Minibinder variants against a putative restriction endonuclease domain

The target is a putative restriction endonuclease domain-containing protein from Myxococcota.

Target sequence: MVAKGSTNARAATRLVATLGGPFALGTSGLSGWVILVQPQLRFGTNLLTPDLAAWRRERLPKVPDVGVIRVAPDWTCDVLSNTTRALDHERKVPVYAREGVRHVWLIDYGARRLEGLRLHGARYVSAGAWENDAIVKAEPFDETEIDLSVLWAR

Starting binder, the first template: DEERKEEIKEIALIALNELLARSNGKKITKKQIKAIIEKFKDIYDLDDKETKLMEKLVLELYKKVQ

Here is the predicted structure of the unmutated complex.
């Protein structure tokens, strides 16, 4: 974690707030999902910490109190704010693909861009990209509109 | 700062969501609360005043969902 309390954390927070209301109350369009902030994921010898990760609830019925999660997420999101974070993400991608993470979002804060990737076979293909103040419906959360301008707010 | 207070409310809600997910339907323990407060203090670089506000809001929201 190079820049705590940074642009990455703020954008990730705004994204979670936009994707749904209180997940504990189950009142949003994200019903049936568990979303965690910076969960530690362990896959063999790989330890990964995406900015956000989500699971369909039936795939993660119990979240460990402490320690790592060994169940591959259905979705991850990383905020790429500099070259170091971009390189870290490139290292994660092969692991995500091998573990079957179906959906990966990339947020390029500098470019004000969201890209959604979908796993197809052994590699990711673009499922869409949006910029600036676009209103977005992106899989796997395409039942919910995302106002991208919220992510770039100070 | 009203804008910062709103941000802390959003953080508190996300922290509560994670607490409830980790409780697995059981009563939240003091240990679980402390761990989540420390995690989110670290992630969002909260000072002591902001951390106390976040903790207060988490507890208030928790009472509402019981």
């Amino acid at each position: 974690m190079v820049a705590k309390g940074s642009t990455n954390a703020r954008a990730a927070t705004r994204l979670v707030a936009t994707l749904g209301g209180p997940f504990a109350l189950g009142t949003s369009g994200l019903s049936g999902w568990v979303i965690l902030v910076q969960p530690q994921l362990r896959f063999g010898t790989n330890l990964l910490t995406p900015d956000l990760a989500a699971w369909r609830r039936e795939r993660l019925p119990k979240v460990p109190d402490v320690g790592v999660i060994r169940v591959a997420p259905d979705w991850t999101c990383d905020v790429l704010s500099n070259t170091t974070r971009a390189l870290d993400h490139e290292r994660k991608v092969p692991v995500y693909a091998r573990e079957g993470v179906r959906h990966v979002w990339l947020i390029d804060y500098g470019a004000r861009r969201l890209e959604g990737l979908r796993l197809h076979g052994a590699r990711y293909v673009s499922a869409g990209a949006w910029e600036n103040d676009a209103i977005v419906k992106a899989e796997p959360f395409d039942e919910t509109e995302i106002d991208l301008s919220v992510l770039w707010a100070r | 700062d009203e804008e910062r207070k709103e941000e802390i409310k959003e953080i508190a809600l996300i922290a509560l969501n994670e607490l409830l997910a980790r409780s697995n339907g059981k009563k939240i323990t003091k240990k679980q609360i402390k761990a989540i407060i420390e995690k989110f203090k670290d992630i969002y670089d909260l000072d002591d005043k902001e951390t106390k506000l976040m903790e207060k809001l988490v507890l208030e929201l928790y009472k509402k969902v019981q």

All the structures and outcomes described here are computed predictions, and none is an experimental measurement.

1. R22→N/I43→V is expected to be a much weaker binder than the template. R22, in the binder's helix 1, lies against target V63 and hydrogen-bonds to the backbone of P64 in the same loop. Asparagine keeps the V63 contact but loses the bond, probably for lack of reach. In helix 2, I43 touches target V37 and Q38, whereas the smaller valine touches only Q38. A new contact between binder N17 and target L25 does not make up the difference, and either edit could be responsible.

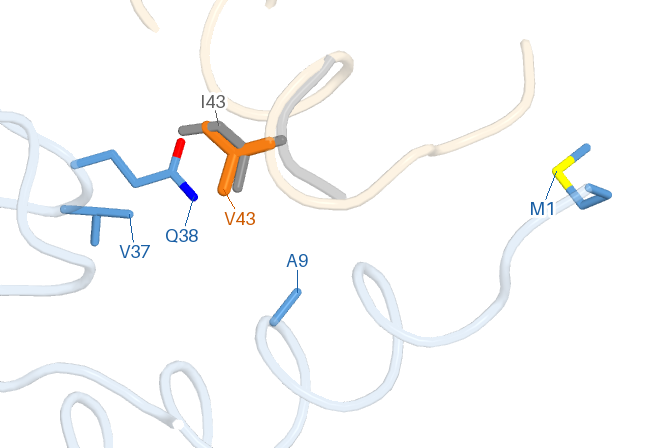
I43→V near target A9, V37 and Q38, with the old side chain gray, the new one orange and the target's residues blue. Only one of the repeated predictions is pictured each time, with dashes for its possible hydrogen bonds; some don't hold up in repeat predictions, and the text doesn't count them.

2. With E3→D/E18→I, the expectation is a far weaker binder, and the model cannot place it on the target with confidence. Binder E3 has no stable contact to lose. E18, in helix 1, rests on target L36 and hydrogen-bonds to the backbone of V37, both in a strand. Isoleucine has no polar side-chain atoms to make such a bond, so E18→I is the likelier cause, although the pair does not isolate it.

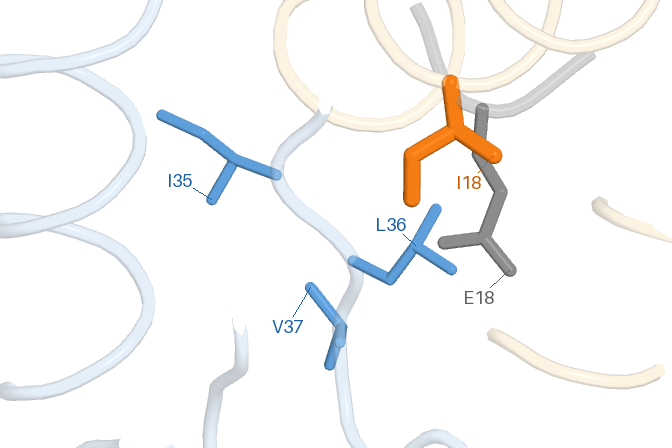
E18→I beside target I35, L36 and V37.

3. E10→Y/N17→R gives what is expected to be a weaker binder. Both positions are in the binder's helix 1. E10 lies across T13 and A17 of a target helix and forms a salt bridge with R14, and tyrosine retains only the A17 contact. Binder N17 just grazes target A24 and I35, while arginine settles against L25 and I35. Binder L13 and L20 also pick up target F23 and L25, respectively. These added contacts bring no net benefit, and we cannot tell which of the two new side chains is the poorer fit.

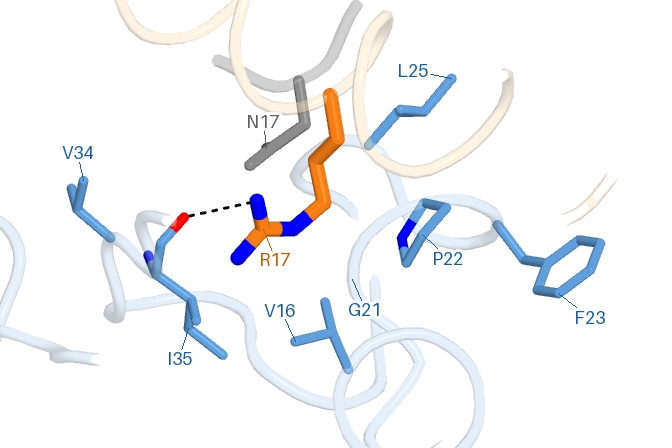
N17→R among target residues including F23, L25 and I35.

4. Y44→L is expected to weaken binding. Y44, in the binder's helix 2, sits against A9 and T13 of the target helix and hydrogen-bonds to T13. Leucine keeps only the contact with A9, and elsewhere binder E18 loses its bond to the target V37 backbone. The inference is that a purely hydrocarbon side chain is not enough here, because the threonine calls for a polar partner.

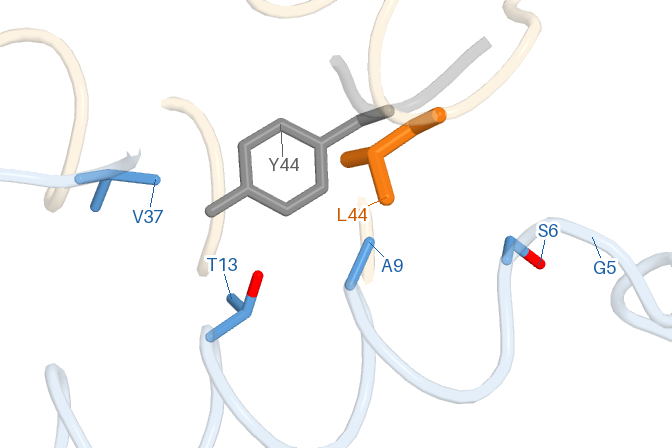
Y44→L next to target A9, T13 and V37.

5. For E18→M/R22→K, a much weaker binder is expected. Methionine at binder position 18 lies against both target L36 and V37, but glutamate's hydrogen bond to the V37 backbone is gone. Lysine at 22 keeps the positive charge and the contact with target V63, yet it lacks arginine's bond to the P64 backbone. Nonpolar contact thus survives while two bonds to the target's main chain disappear. This suggests that the bonds matter, though it does not say how to divide the loss between them.

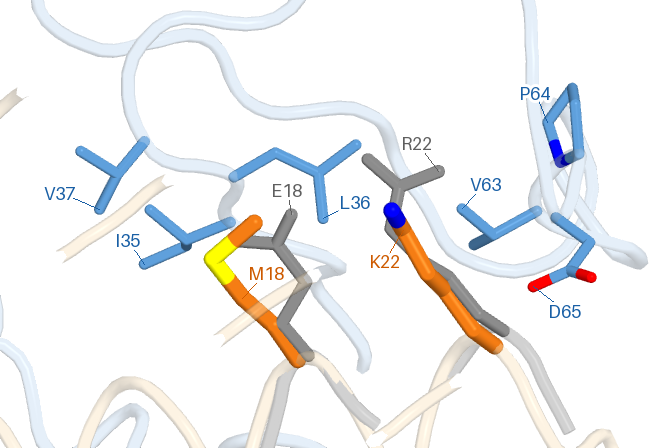
R22→K and E18→M with target L36, V37, V63 and P64.

6. E10→I/I14→V is expected to be a much stronger binder, and it becomes the template. At binder position 10, isoleucine gives up glutamate's salt bridge with target R14 and its contacts with T13 and A17, and simply leans on R14. One turn along helix 1, valine keeps I14's contacts with target T13 and V16 and adds A17. In the binder's loop, N24 gains a hydrogen bond to the backbone of target P61. Perhaps the shorter side chain at 14 lets the two helices nest more comfortably, with I10 covering the nonpolar part of the arginine. Neither edit can be credited alone, but this salt bridge is evidently dispensable.

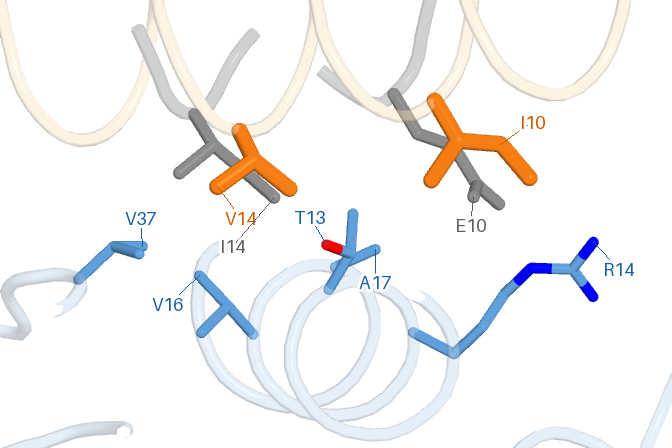
I14→V and E10→I facing target T13, R14, V16 and A17.

7. Q32→R is expected to bind more weakly than the new template. Q32, in the binder's helix 2, hydrogen-bonds to D65 in the target loop. Arginine lies against D65 and forms a salt bridge with it, which looks attractive, while binder N24 loses its bond to the target P61 backbone. The contacts do not clearly explain the result. An exposed ion pair may gain little over a neutral hydrogen bond once the cost of shedding water and ordering a long side chain is paid.

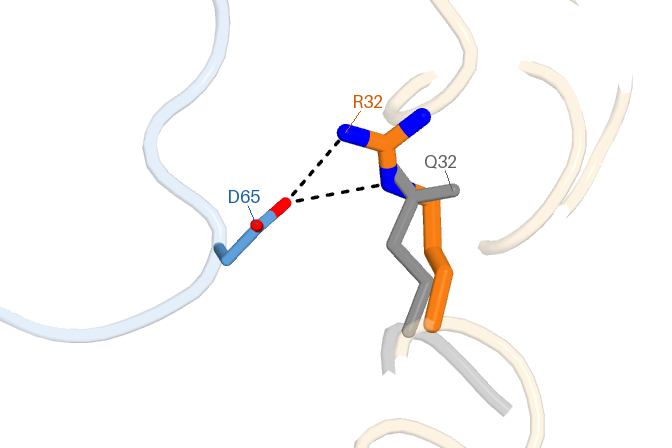
Q32→R beside target D65.

8. The V14→K/A21→I variant is expected to be a far weaker binder, and it docks in a different pose. In the template, binder V14 sits on target T13, V16 and A17, and binder A21 only brushes V34 and V63. In the variant, K14 is over at the target loop, touching D65 and bonding to the backbone of P64 and D65, while I21 lies on V16, G20, A24 and L25. A long, charged lysine probably cannot be accommodated in valine's largely nonpolar site, although the added bulk at 21 may also displace the helix.

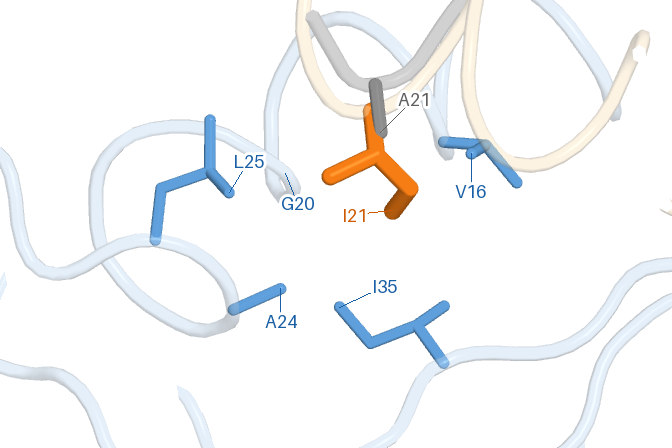
A21→I with target V16, G20, A24, L25 and I35, the old binder superposed on the new pose.

9. From V14→M/Y44→L we again expect a much weaker binder. The pose shifts, and binder M14 keeps target V16 but trades T13 and A17 for G20, A24, L25 and I35. Binder L44 touches T13 without the hydrogen bond and leaves A9. Binder E7, I10 and I11 find new partners on the target helix, but E18 and N24 lose their bonds to the backbone of target V37 and P61. Y44→L was already unfavorable on the earlier template, so methionine cannot take all the blame. Still, the shift suggests that a long side chain at 14 pulls helix 1 out of register.

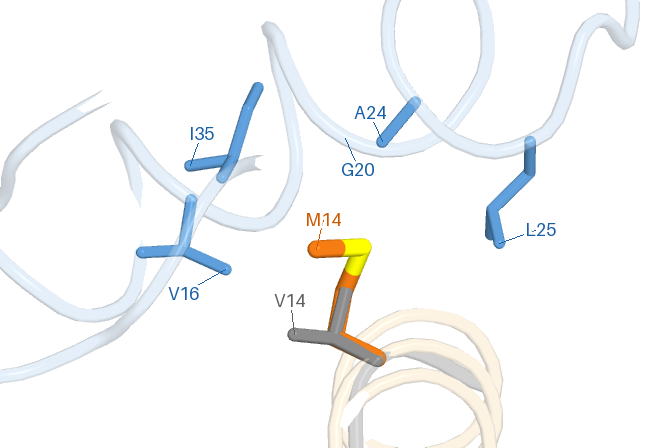
V14→M with target V16, G20, A24, L25 and I35, the old binder superposed on the new pose.

10. F40→L on its own is expected to make a much weaker binder. F40, in the binder's helix 2, rests against target V37, whereas leucine makes no lasting contact with the target. Binder V14 also loses touch with target A17. Both side chains are hydrophobic, so size and shape are the likely issue: the ring reaches V37 and may also help hold helix 1 in position.

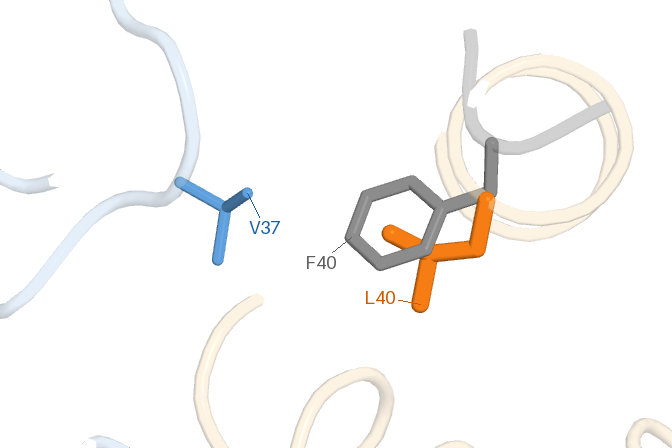
F40→L beside target V37.

11. A far weaker binder is expected with K39→Y. Binder K39, in helix 2, hydrogen-bonds to the backbone of target V37, and tyrosine only skims V37 and Q38. Binder N24 moves its bond from target P61 to the V63 backbone and touches K62, and binder E7 comes to lie against target R10. Lysine's flexible chain can bring an amino group to a backbone carbonyl, which a rigid ring presumably cannot manage from this position.

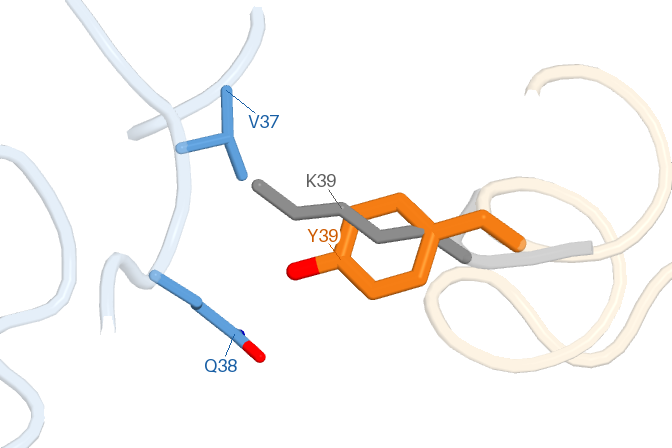
K39→Y near target V37 and Q38.

12. E18→A is expected to be much weaker as a binder. Alanine loses both the contact with target L36 and the hydrogen bond to the V37 backbone, and the only gain is binder E7 against target R10. This single edit shows the importance of position 18, which the isoleucine and methionine variants could only suggest. Glutamate seems to do two jobs, with its methylenes covering the leucine and its carboxylate accepting a bond from the main chain.

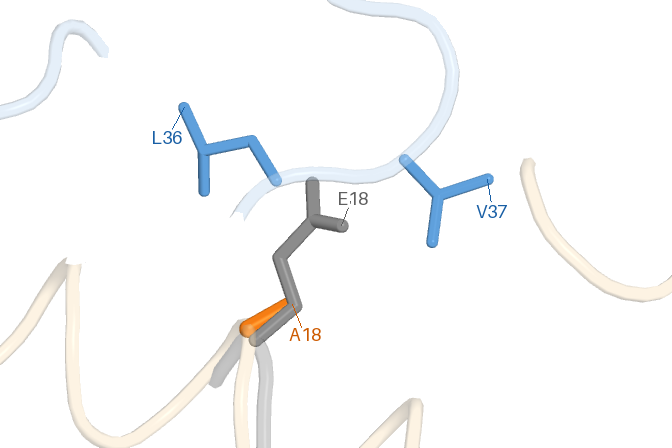
E18→A next to target L36 and V37.

13. With E7→Q/L13→H, binding is expected to be weaker. E7, early in the binder's helix 1, forms a salt bridge with target R10, while neutral glutamine makes only glancing contact with R10 and R14. Binder L13 is marginally in touch with target A17, and histidine has no consistent contact. Binder N24 again swaps target P61 for K62 and V63. Losing the charge opposite two arginines is a plausible cause, but histidine also favors a helix less than leucine does, and the two effects are not separated.

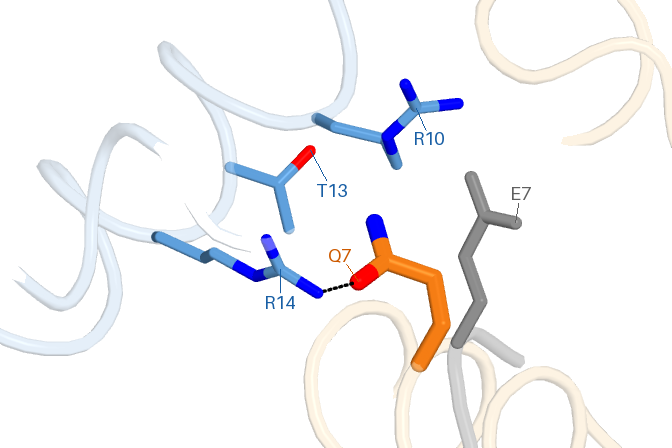
E7→Q facing target R10, T13 and R14.

14. N17→T is expected to bind about as well as the template, and it is not carried forward. Binder N17 lies loosely near target V16, G20, A24, L25 and I35, and threonine is just as loosely placed near G20, A24 and L25. Neither engages this nonpolar patch firmly, which probably explains why exchanging one small polar residue for another matters so little.

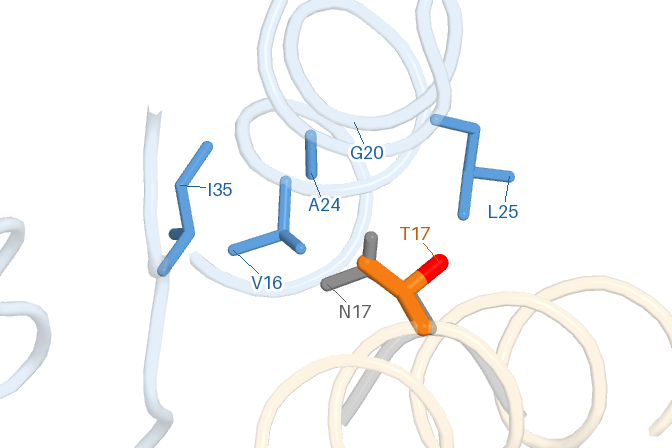
N17→T near target V16, G20, A24, L25 and I35.

15. For D42→N, the expected binding is essentially unchanged, and the template stays. D42, in the binder's helix 2, forms a salt bridge with target K4 in the starting design, but it has no persistent target contact in the present template. Asparagine has none either, so removing the charge appears to cost nothing.

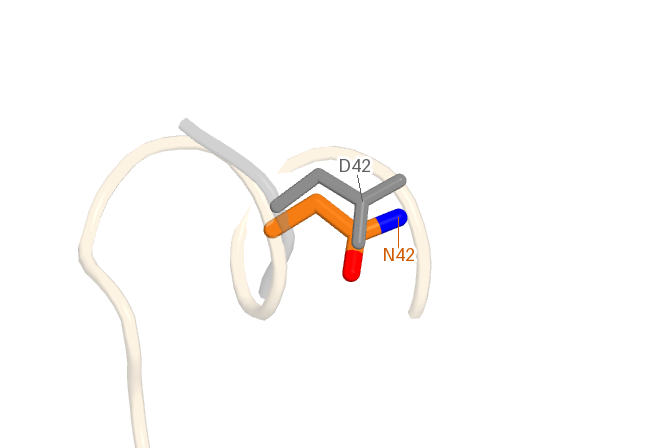
D42→N, with no target residue close enough to be drawn.

16. E7→L/K39→P is expected to yield a much weaker binder. Leucine at binder position 7 loses the salt bridge with target R10 and only grazes R154. Proline at 39 loses the bond to the target V37 backbone and, having no amide hydrogen, is likely to distort helix 2. The pose shifts, and binder E18 and F40 come away from target L36 and V37, respectively. Binder Y44 picks up target R10, and N24 moves from target P61 to K62 and V63. Both edits remove a polar interaction, and the tyrosine variant suggests that losing K39 could be enough by itself.

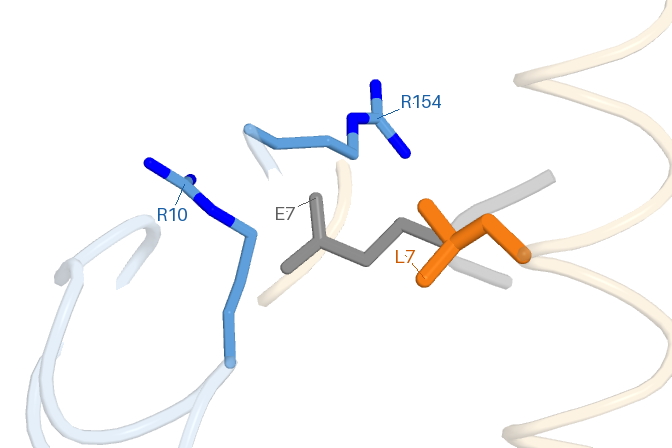
E7→L with target R10 and R154.

17. Y44→H is expected to be a stronger binder, and it becomes the template. Histidine preserves tyrosine's contacts with target A9 and T13, including the hydrogen bond to T13 that leucine could not make. Binder E7 now lies against target R10 and forms a salt bridge with R14, while binder N24 gains K62 and loses its bond to P61. Since position 44 keeps the same partners, the gain is not fully explained. The smaller ring may make the same bond with a better fit against the target helix.

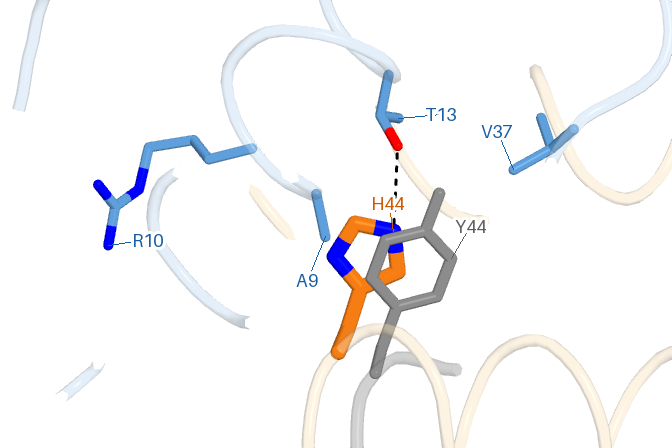
Y44→H beside target A9, R10, T13 and V37.

The best design overall carries E10→I/I14→V/Y44→H. It is expected to be a much stronger binder than the starting design, and its interface is predicted with confidence.

Final binder: DEERKEEIKIIALVALNELLARSNGKKITKKQIKAIIEKFKDIHDLDDKETKLMEKLVLELYKKVQ

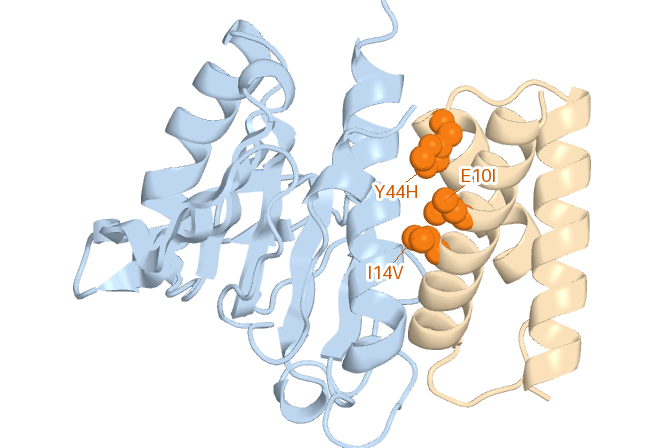
The final complex, with the target pale blue, the binder pale orange and the side chains that differ from the start as orange spheres.

The predictions favor a binder that holds the target's helix, strand and loop together. Against the helix, they favor a compact hydrophobic side chain at binder position 14, with valine on target T13, V16 and A17. Its companion edit, I10, has no steady contact in the final model. Position 44 does best with a small ring that can hydrogen-bond to target T13, and an acid at 7 suits target R10 and R14, although that charge was never tested alone.

At the strand, the predictions favor keeping binder E18 and K39 for their bonds to the target V37 backbone, and F40 for its ring against V37. Each is costly to replace, even singly. Binder I43 adds a contact with target Q38. Binder N17 bonds to the target I35 backbone in the final model, though threonine was tolerated there earlier. At the loop, the favored arrangement has binder R22 and N24 bonding to the backbone of target P64 and V63, with neutral Q32 beside D65. The evidence for R22 comes only from paired edits, and N24's bond to P61 comes and goes without tracking the outcome.

The predictions argue against long side chains at binder position 14, leucine at 40 or 44, and a ring or proline at 39. They also argue against giving up a bond to the target's backbone for extra nonpolar contact, or assuming that a new salt bridge will help.